What makes a minibinder better against a Dokdonia MORN variant repeat protein?

The target is a MORN variant repeat-containing protein from Dokdonia, and the stretch used here may be a single domain of it.

Target sequence: MKLRSIILFLLIVGYQNVFSQDTLSVKEIYFDNNLAYQDYNDELFTGVAQKLRKNGNGHIVAEEIYKNGVLLEWKLFYNKSHRRLAENVFYYKKYPLAPKERIRYTTNEDGKFTERTYYDTNFKKTLVTRHKDTTLIYKCPYKDGKKDGEEFCINDNGNPTITKFINGKKNN

The site is mostly a strand surface with loops at its edges. It has greasy and aromatic patches (I29, F31, V61, L71, W74, L76, L97, F123), a strongly basic side (K51, R53, R102, R104, K124, K125) and a few acids, notably E64 and E87. The binder is a 71-residue minibinder that meets this surface with two helices, called helix 1 and helix 2 below, and the loops beside them.

Starting binder: MAEETDIQEVNRIFMDIYLDLLDSFPADIDDDDASPSSAEELEELSEMLFEMAFDIVKELVKRERERRERR

The predicted pose of the binder on its target:
């Protein structure tokens, strides 16, 4: 075996060990002690687990992204169009299954809309934003899961409005 | 004493229920060019199911955190 081939092999293996990401079916992983494992070798799973639509000709409807058995991201695709993302949930690395950010994507005749909901590690909302294309049209802070601060909104006429909240109650 | 179900498995079970509901509803769900708004009824139901799964998973996660802290 030539020295160059050995070096290339070690670089490829080393690269895969640092940034390795396998793609498996959700049926090819299992859970034990709240961690995901690869069924074929019982090792902690790092990679993407895909769910196919039942009777959907192999369409991917959802993806689960793991690192060292910990769920970091969940993706939902529109039916029959796995290339078009409908929802994305990101999780905290050190607080398993606690959502950090939930993103919902919608499209209608007025444009593309993106809604982001942020959470603390205790499952309480901290911020909700909404964009039309790249323009911010809604923003509302939360404290202890209740609206608290200035709720910003662009109304249908394109005019900004602000509503002040304290502990979930309007405070004008 | 009932065996405790893995929290990640509970999370996936609820997500699978949500996906199955989407799969069982009208044909515009299967249209690659369909507007997302054409599934508004399913979207409201899916939001409710997601929030229910969120609440259940939250309670299970809190119990697991407390169990690990009792050491």
């Amino acid at each position: 075996m030539k020295l160059r081939s050995i070096i290339l092999f070690l670089l490829i293996v080393g690269y895969q060990n640092v940034f390795s990401q396998d793609t498996l079916s959700v049926k090819e992983i299992y859970f034990d002690n709240n961690l995901a494992y690869q069924d074929y070798n019982d090792e902690l799973f790092t990679g993407v687990a895909q769910k196919l639509r039942k009777n959907g000709n192999g369409h991917i409807v959802a993806e689960e992204i793991y690192k060292n058995g910990v769920l970091l991201e969940w993706k939902l695709f529109y039916n029959k169009s796995h290339r078009r993302l409908a929802e994305n949930v990101f999780y905290y690395k050190k607080y398993p299954l606690a959502p950090k950010e939930r993103i919902r994507y919608t499209t209608n005749e007025d444009g593309k809309f993106t809604e982001r909901t942020y959470y603390d590690t205790n499952f309480k909302k901290t911020l909700v934003t909404r964009h039309k294309d790249t323009t911010l049209i809604y923003k509302c802070p939360y404290k202890d899961g209740k609206k608290d601060g200035e709720e910003f909104c662009i109304n249908d006429n394109g005019n900004p409005t602000i509503t002040k909240f304290i502990n979930g109650k309007k405070n004008n | 004493m009932a065996e405790e179900t893995d929290i990640q498995e509970v999370n996936r079970i609820f997500m699978d229920i949500y996906l199955d509901l989407l799969d069982s509803f009208p044909a515009d769900i299967d249209d690659d060019d369909a507007s997302p708004s054409s599934a508004e009824e399913l979207e409201e139901l899916s939001e409710m199911l997601f929030e229910m799964a969120f609440d259940i998973v939250k309670e299970l996660v809190k119990r697991e955190r407390e169990r690990r802290e009792r050491r």

All structures here are models, and every effect on binding is a computed interface score rather than a lab result. Each step is compared with the parent sequence, meaning the best design so far.

1. Step 1 makes D16N/L22M, both in helix 1. The predicted effect is neutral, so the parent sequence stays as it was. Binder D16 sits against target K51 and forms a salt bridge with it. N16 still touches K51 but has no charge to pair with the lysine. L22 has no steady target contact, and neither does M22. One plausible reading is that this single charge pair contributes little to the score, although the L22M change could be masking a small cost.

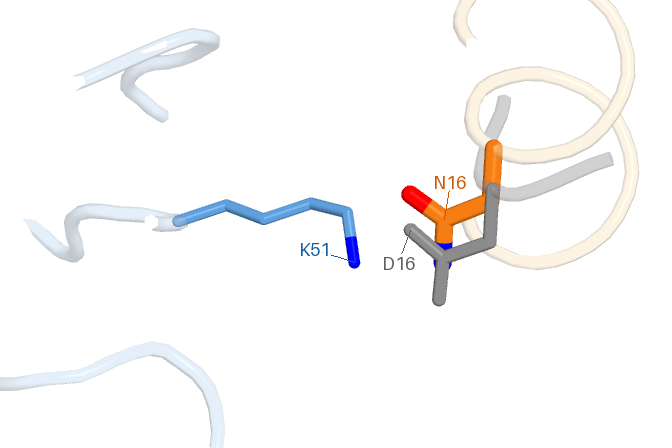
Binder D16N beside target K51, with the old side chain gray, the new one orange and the target residue blue. In every panel, a dashed line is a polar contact in that particular model; only those that persist from model to model count as bonds in the text.

2. Step 2 makes Q8M/R12F, which puts two greasy side chains into helix 1. There is no clear predicted change, and the parent sequence is kept. Q8 lies over target F31, N34 and L97, and its side chain hydrogen-bonds to the backbone of N34 and G69. M8 gives up those bonds and adds contact with L71. R12 forms a salt bridge with target E64 and a hydrogen bond to the backbone of V26; F12 loses both, keeps F31 and E64, and also reaches L71. The likely explanation is a trade of polar contacts for hydrophobic ones, with no net benefit.

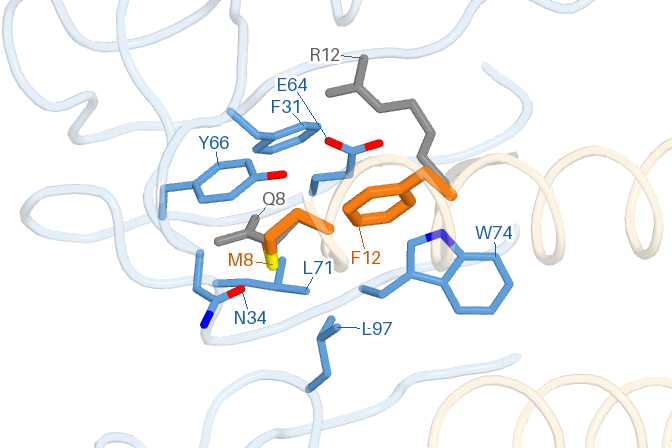
Binder Q8M and R12F near target F31, N34, E64, Y66, L71, W74 and L97.

3. Step 3 makes Q8A/K58R, one mutation in each helix. The predicted effect is positive, and both mutations enter the parent sequence. A8 loses the side-chain hydrogen bonds of Q8 but still rests on target F31, N34 and L97. R58 keeps its positive charge and the contact K58 had with target F123. A small nonpolar residue may suit the greasy part of this patch, but the two mutations came together, so neither can claim the gain.

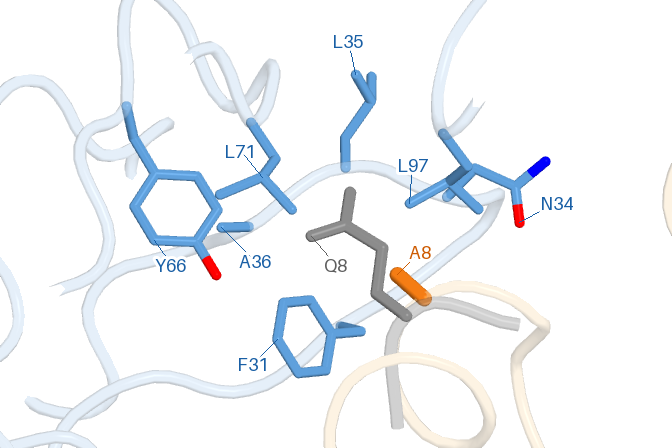
Binder Q8A near target F31, N34, L35, A36, Y66, L71 and L97.

4. Step 4 makes R12H/D23E in helix 1. This is a predicted loss, and the parent sequence is unchanged. R12 pairs with target E64, bonds to the backbone of V26 and lies against V26, I29 and F31. D23 hydrogen-bonds to target N79. The variant's model is too uncertain to show what replaces these contacts. Histidine is shorter than arginine and mostly uncharged at neutral pH, so a weaker match to E64 is a reasonable suspicion.

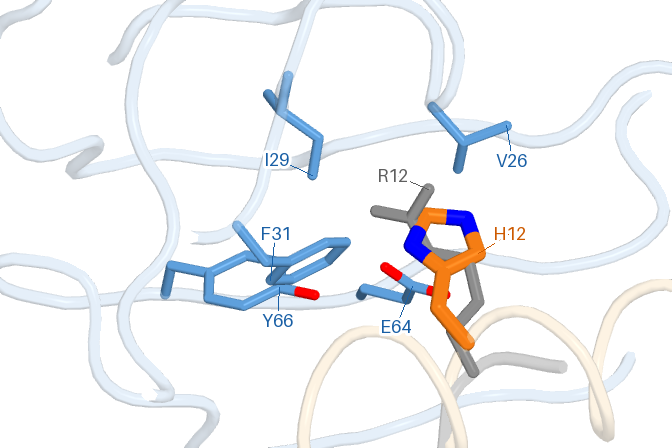
Binder R12H near target V26, I29, F31, E64 and Y66.

5. Step 5 makes D23E/A39S. The prediction barely moves, and the parent sequence carries on. D23 hydrogen-bonds to target N79, whereas E23 makes only slight contact with R53 and V61. Position 39, in helix 2, has no steady target contact with either residue. The backbone of binder I29 gains a hydrogen bond to the backbone of N79, which may help to offset the lost one.

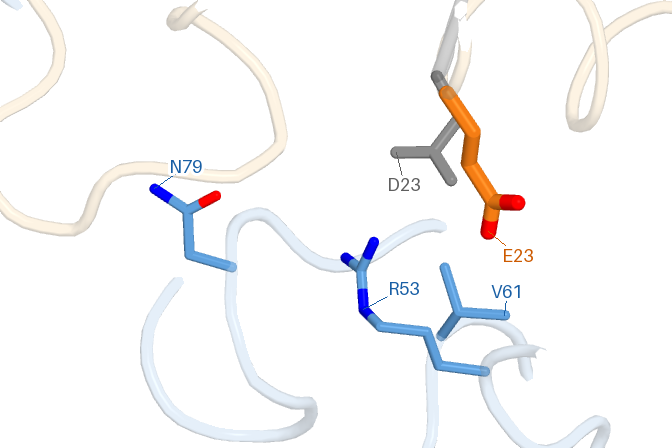
Binder D23E near target R53, V61 and N79.

6. Step 6 makes D23E/E47D, swapping one acid for another at both positions. Again the predicted effect is neutral, and neither mutation is kept. This time E23 forms a salt bridge with target R53. In helix 2, D47 keeps the salt bridges that E47 makes with target R102 and R104, though it also sits near the like-charged E115. Keeping the negative charge at both places probably explains why so little changes.

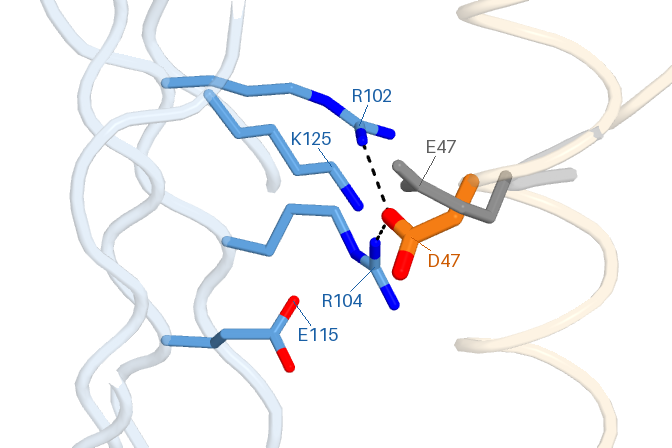
Binder E47D near target R102, R104, E115 and K125.

7. Step 7 makes E9T/E43D/E47K. A predicted loss follows, so the parent sequence stands. E9 touches target F31, E43 forms a salt bridge with R104, and E47 forms salt bridges with both R102 and R104. The new contacts cannot be read, because the variant has no reliable model. E47K does place a positive charge where the target is already basic, and repulsion is a likely contributor, but E9T and E43D changed at the same time.

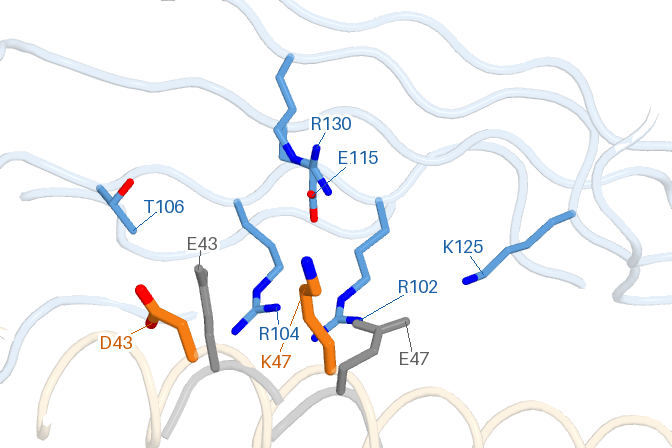
Binder E47K and E43D, laid onto the earlier design's pose, near target R102, R104, T106, E115, K125 and R130.

8. Step 8 makes D23R/E47L, removing an acid from each helix. The predicted effect is strongly negative, and the parent sequence remains. D23 hydrogen-bonds to target N79 and lies close to the basic R53; E47 holds R102 and R104 through salt bridges. No trustworthy pose shows where R23 and L47 go. Arginine brings like charge towards R53, and leucine cannot pair with arginines, so either mutation could be costly.

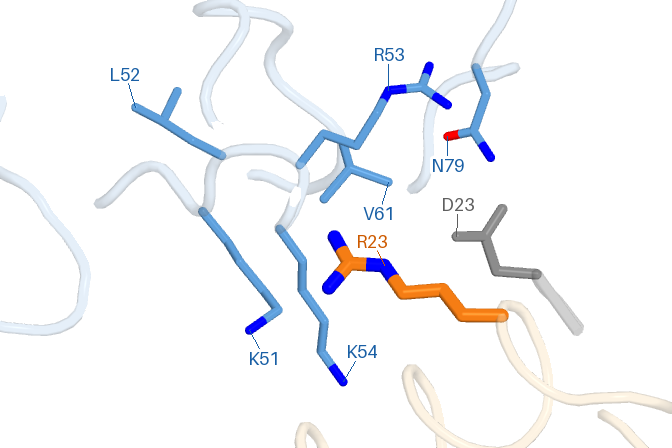
Binder D23R, laid onto the earlier design's pose, near target K51, L52, R53, K54, V61 and N79.

9. Step 9 makes I7A/Y18F in helix 1. The result is a predicted loss, and both mutations are dropped. I7 sits on target L97; A7 loses that contact, though its backbone hydrogen-bonds to N34. Y18 lies against W74 and E87 and hydrogen-bonds to E87 and R102. F18 touches L76 instead and, with no hydroxyl, makes neither bond. Less greasy contact and fewer polar bonds both fit the drop, but the step cannot separate them.

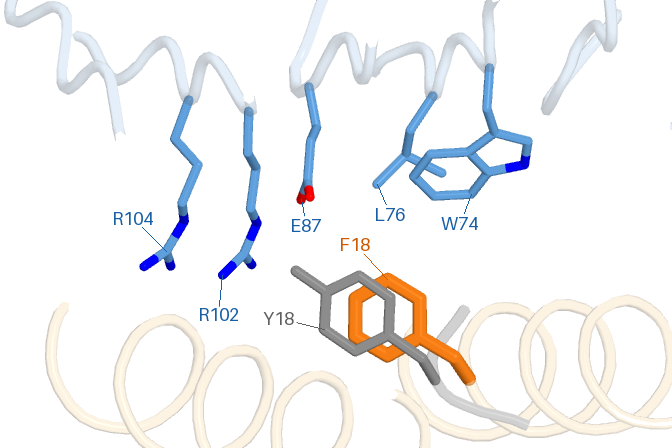
Binder Y18F near target W74, L76, E87, R102 and R104.

10. Step 10 makes L19V/P36K. Here comes a predicted gain, and both mutations join the parent sequence. L19, in helix 1, rests on target V61 and L76. V19 is smaller but equally nonpolar, and it touches K51, V61, W74 and L76. Position 36, in helix 2, has no steady target contact before or after. The broader contact at V19 may account for the gain, though a contribution from K36 cannot be excluded.

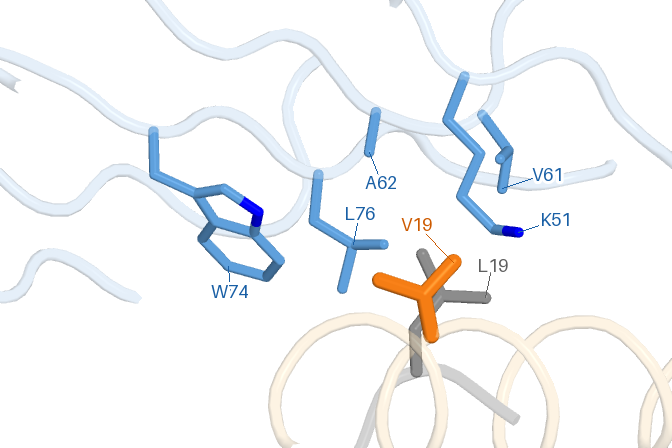
Binder L19V near target K51, V61, A62, W74 and L76.

11. Step 11 makes E64N/R65E in helix 2. The prediction stays level, and the parent sequence is kept. Binder position 64 has no steady target contact with either residue. R65 hydrogen-bonds to target N122 and to the backbone of T121, and E65 loses both bonds. Elsewhere, binder E51 gains a salt bridge with target K125, which may balance the loss.

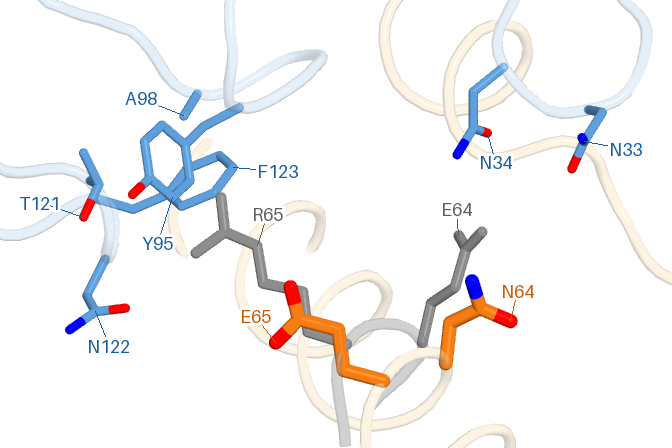
Binder R65E and E64N near target N33, N34, Y95, A98, T121, N122 and F123.

12. Step 12 makes D23Y/F50Q. No meaningful predicted change results, and the parent sequence goes on unaltered. D23 forms a salt bridge with target R53. Y23 gives that up but touches R53, H59, V61 and N79, with hydrogen bonds to H59 and to the backbone of F77, Y78 and N79. In helix 2, F50 rests on target R102, and Q50 adds a hydrogen bond to it. The many new contacts do not explain the flat result, a reminder that more contacts need not mean a better score.

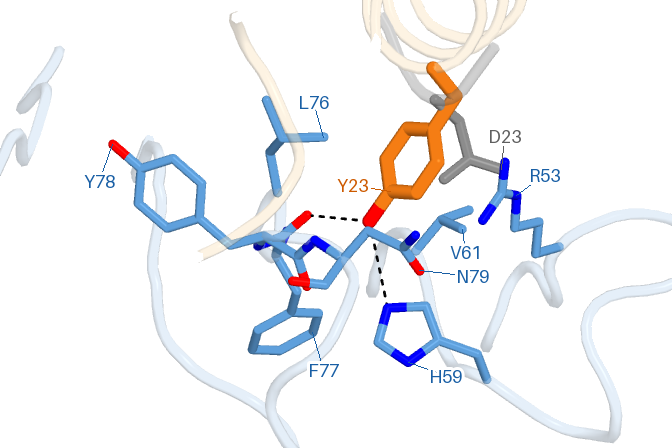
Binder D23Y near target R53, H59, V61, L76, F77, Y78 and N79.

13. Step 13 makes R12S/R58M, removing a positive charge from each helix. A large predicted loss follows, and the parent sequence is retained. R12 forms a salt bridge with target E64, bonds to the backbone of V26 and covers F31. R58 sits against F123. The variant's pose is too unsure to interpret. Serine is too short and uncharged to replace arginine opposite E64, which probably matters, but R58M may share the blame.

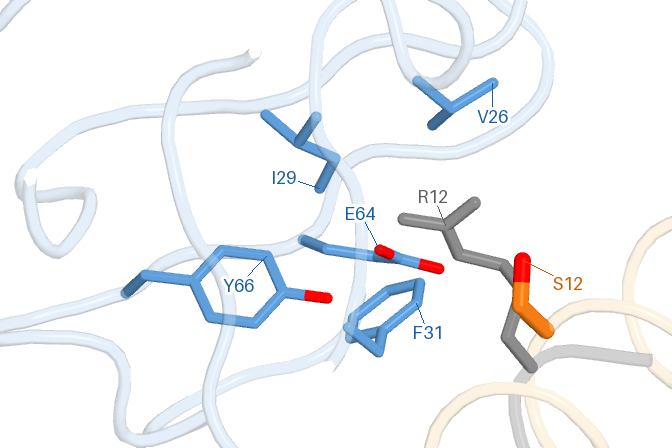
Binder R12S near target V26, I29, F31, E64 and Y66.

14. Step 14 makes S35T/F50L in helix 2. The predicted effect is positive, and both mutations are carried forward. Position 35 has no steady target contact as serine or threonine. L50 touches target R102, just as F50 did. Binder E51 gains a salt bridge with K125, while F54 loses its contact with F123. These contacts do not clearly explain the gain.

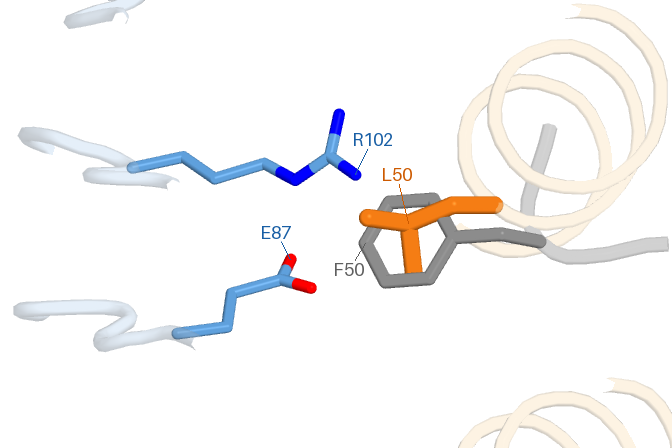
Binder F50L near target E87 and R102.

15. Step 15 makes E3K/R12H/D23E. It brings a predicted loss, and the parent sequence is unchanged. Position 3, in a loop, has no steady target contact either way. E23 keeps the salt bridge with target R53. H12 still touches V26 and F31 and hydrogen-bonds to E64, but the salt bridge and the bond to the V26 backbone are gone. D23E was neutral in steps 5 and 6, so R12H is the likelier cause in both steps that contain it, though E3K also changed here.

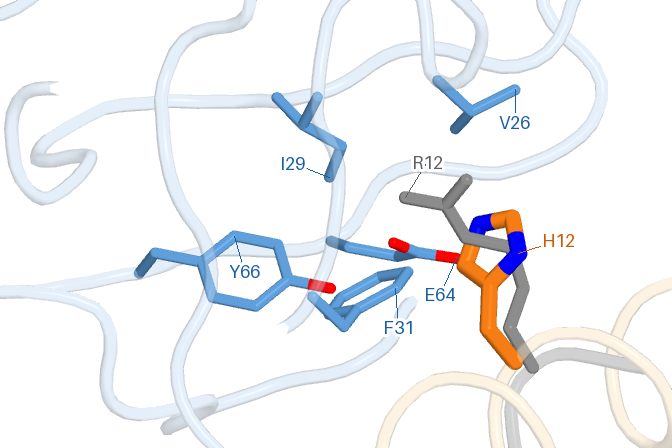
Binder R12H near target V26, I29, F31, E64 and Y66.

16. Step 16 makes F14L/D31P/V61L. A predicted gain results, and all three mutations enter the parent sequence. Position 14, in helix 1, has no steady target contact before or after. D31, in a loop, makes only marginal contact with target T107, and P31 makes none. In helix 2, V61 rests on target F123, while the larger L61 covers both L97 and F123. That extra greasy contact is a plausible source of the gain, but the other two mutations may contribute within the binder itself.

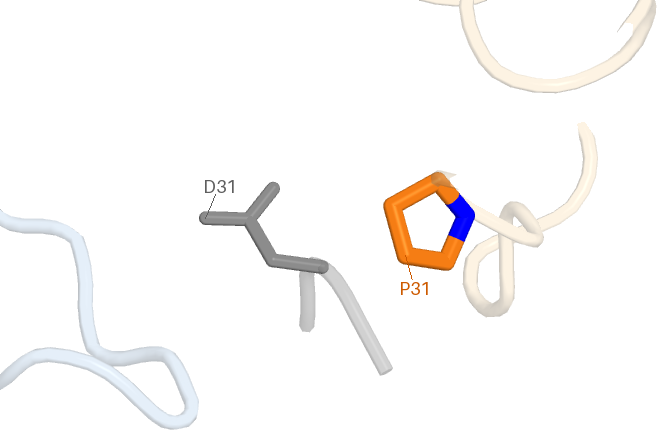
Binder D31P, with the old binder laid onto the new pose and no target residue close enough to be drawn.

17. Step 17 makes I29L/A39S. The predicted effect is neutral, so the parent sequence is not replaced. I29, in a loop, has no steady target contact. L29 touches target L76 and Y78, and its backbone hydrogen-bonds to that of N79. Position 39 again makes no steady contact. The added contacts at L29 do not translate into a better score, and the models do not show why.

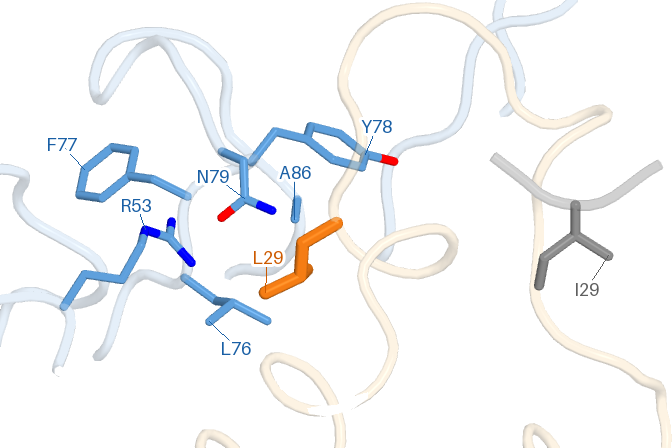
Binder I29L, with the old binder laid onto the new pose, near target R53, L76, F77, Y78, N79 and A86.

The best design overall is therefore the one from step 16. It carries Q8A, F14L, L19V, D31P, S35T, P36K, F50L, K58R and V61L, and its predicted gain over the starting binder is large.

Final binder: MAEETDIAEVNRILMDIYVDLLDSFPADIDPDDATKSSAEELEELSEMLLEMAFDIVRELLKRERERRERR

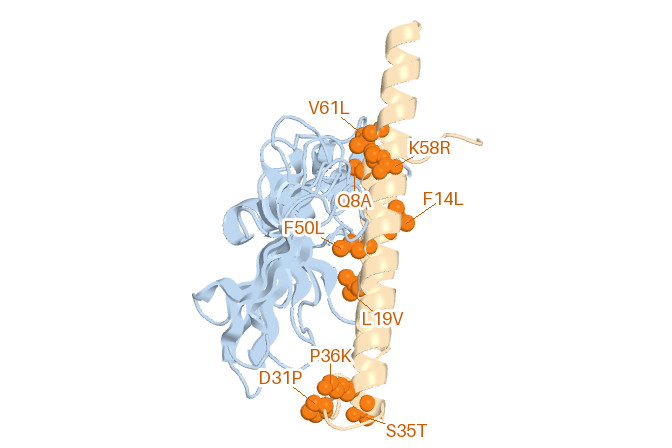
The whole final complex, with the target pale blue, the binder pale orange and the side chains that differ from the start shown as orange spheres.

What does this target want from a binder? The predictions favor matching its charges first. Opposite target R102 and R104, binder position 47 should be acidic: aspartate is tolerated, while the steps with lysine or leucine there lose, always alongside other mutations. E43 adds a second acid facing R104. Opposite target E64, arginine at position 12 looks like the safest choice. Histidine and serine appear only in losing steps, and phenylalanine only in a neutral one.

The greasy patches call for nonpolar side chains of fitting size. Alanine at 8, valine at 19 and leucine at 61 all arrive in winning steps, lying on F31 and L97, on V61, W74 and L76, and on L97 and F123 respectively. I7 and Y18 are best left alone, since changing them together is predicted to hurt; Y18 offers both an aromatic ring and hydrogen bonds to E87 and R102.

Some positions are more forgiving. Position 23 accepts aspartate, glutamate or tyrosine, but arginine appears there only in a heavily losing step. The salt bridge from D16 to K51 and the hydrogen bonds from R65 can go without a clear predicted cost. Above all, avoid placing positive charge against the basic side of the site or stripping away the acids that face it, and do not count contacts as proof of a gain. Most mutations were tried in groups, so these lessons are leads to test one at a time.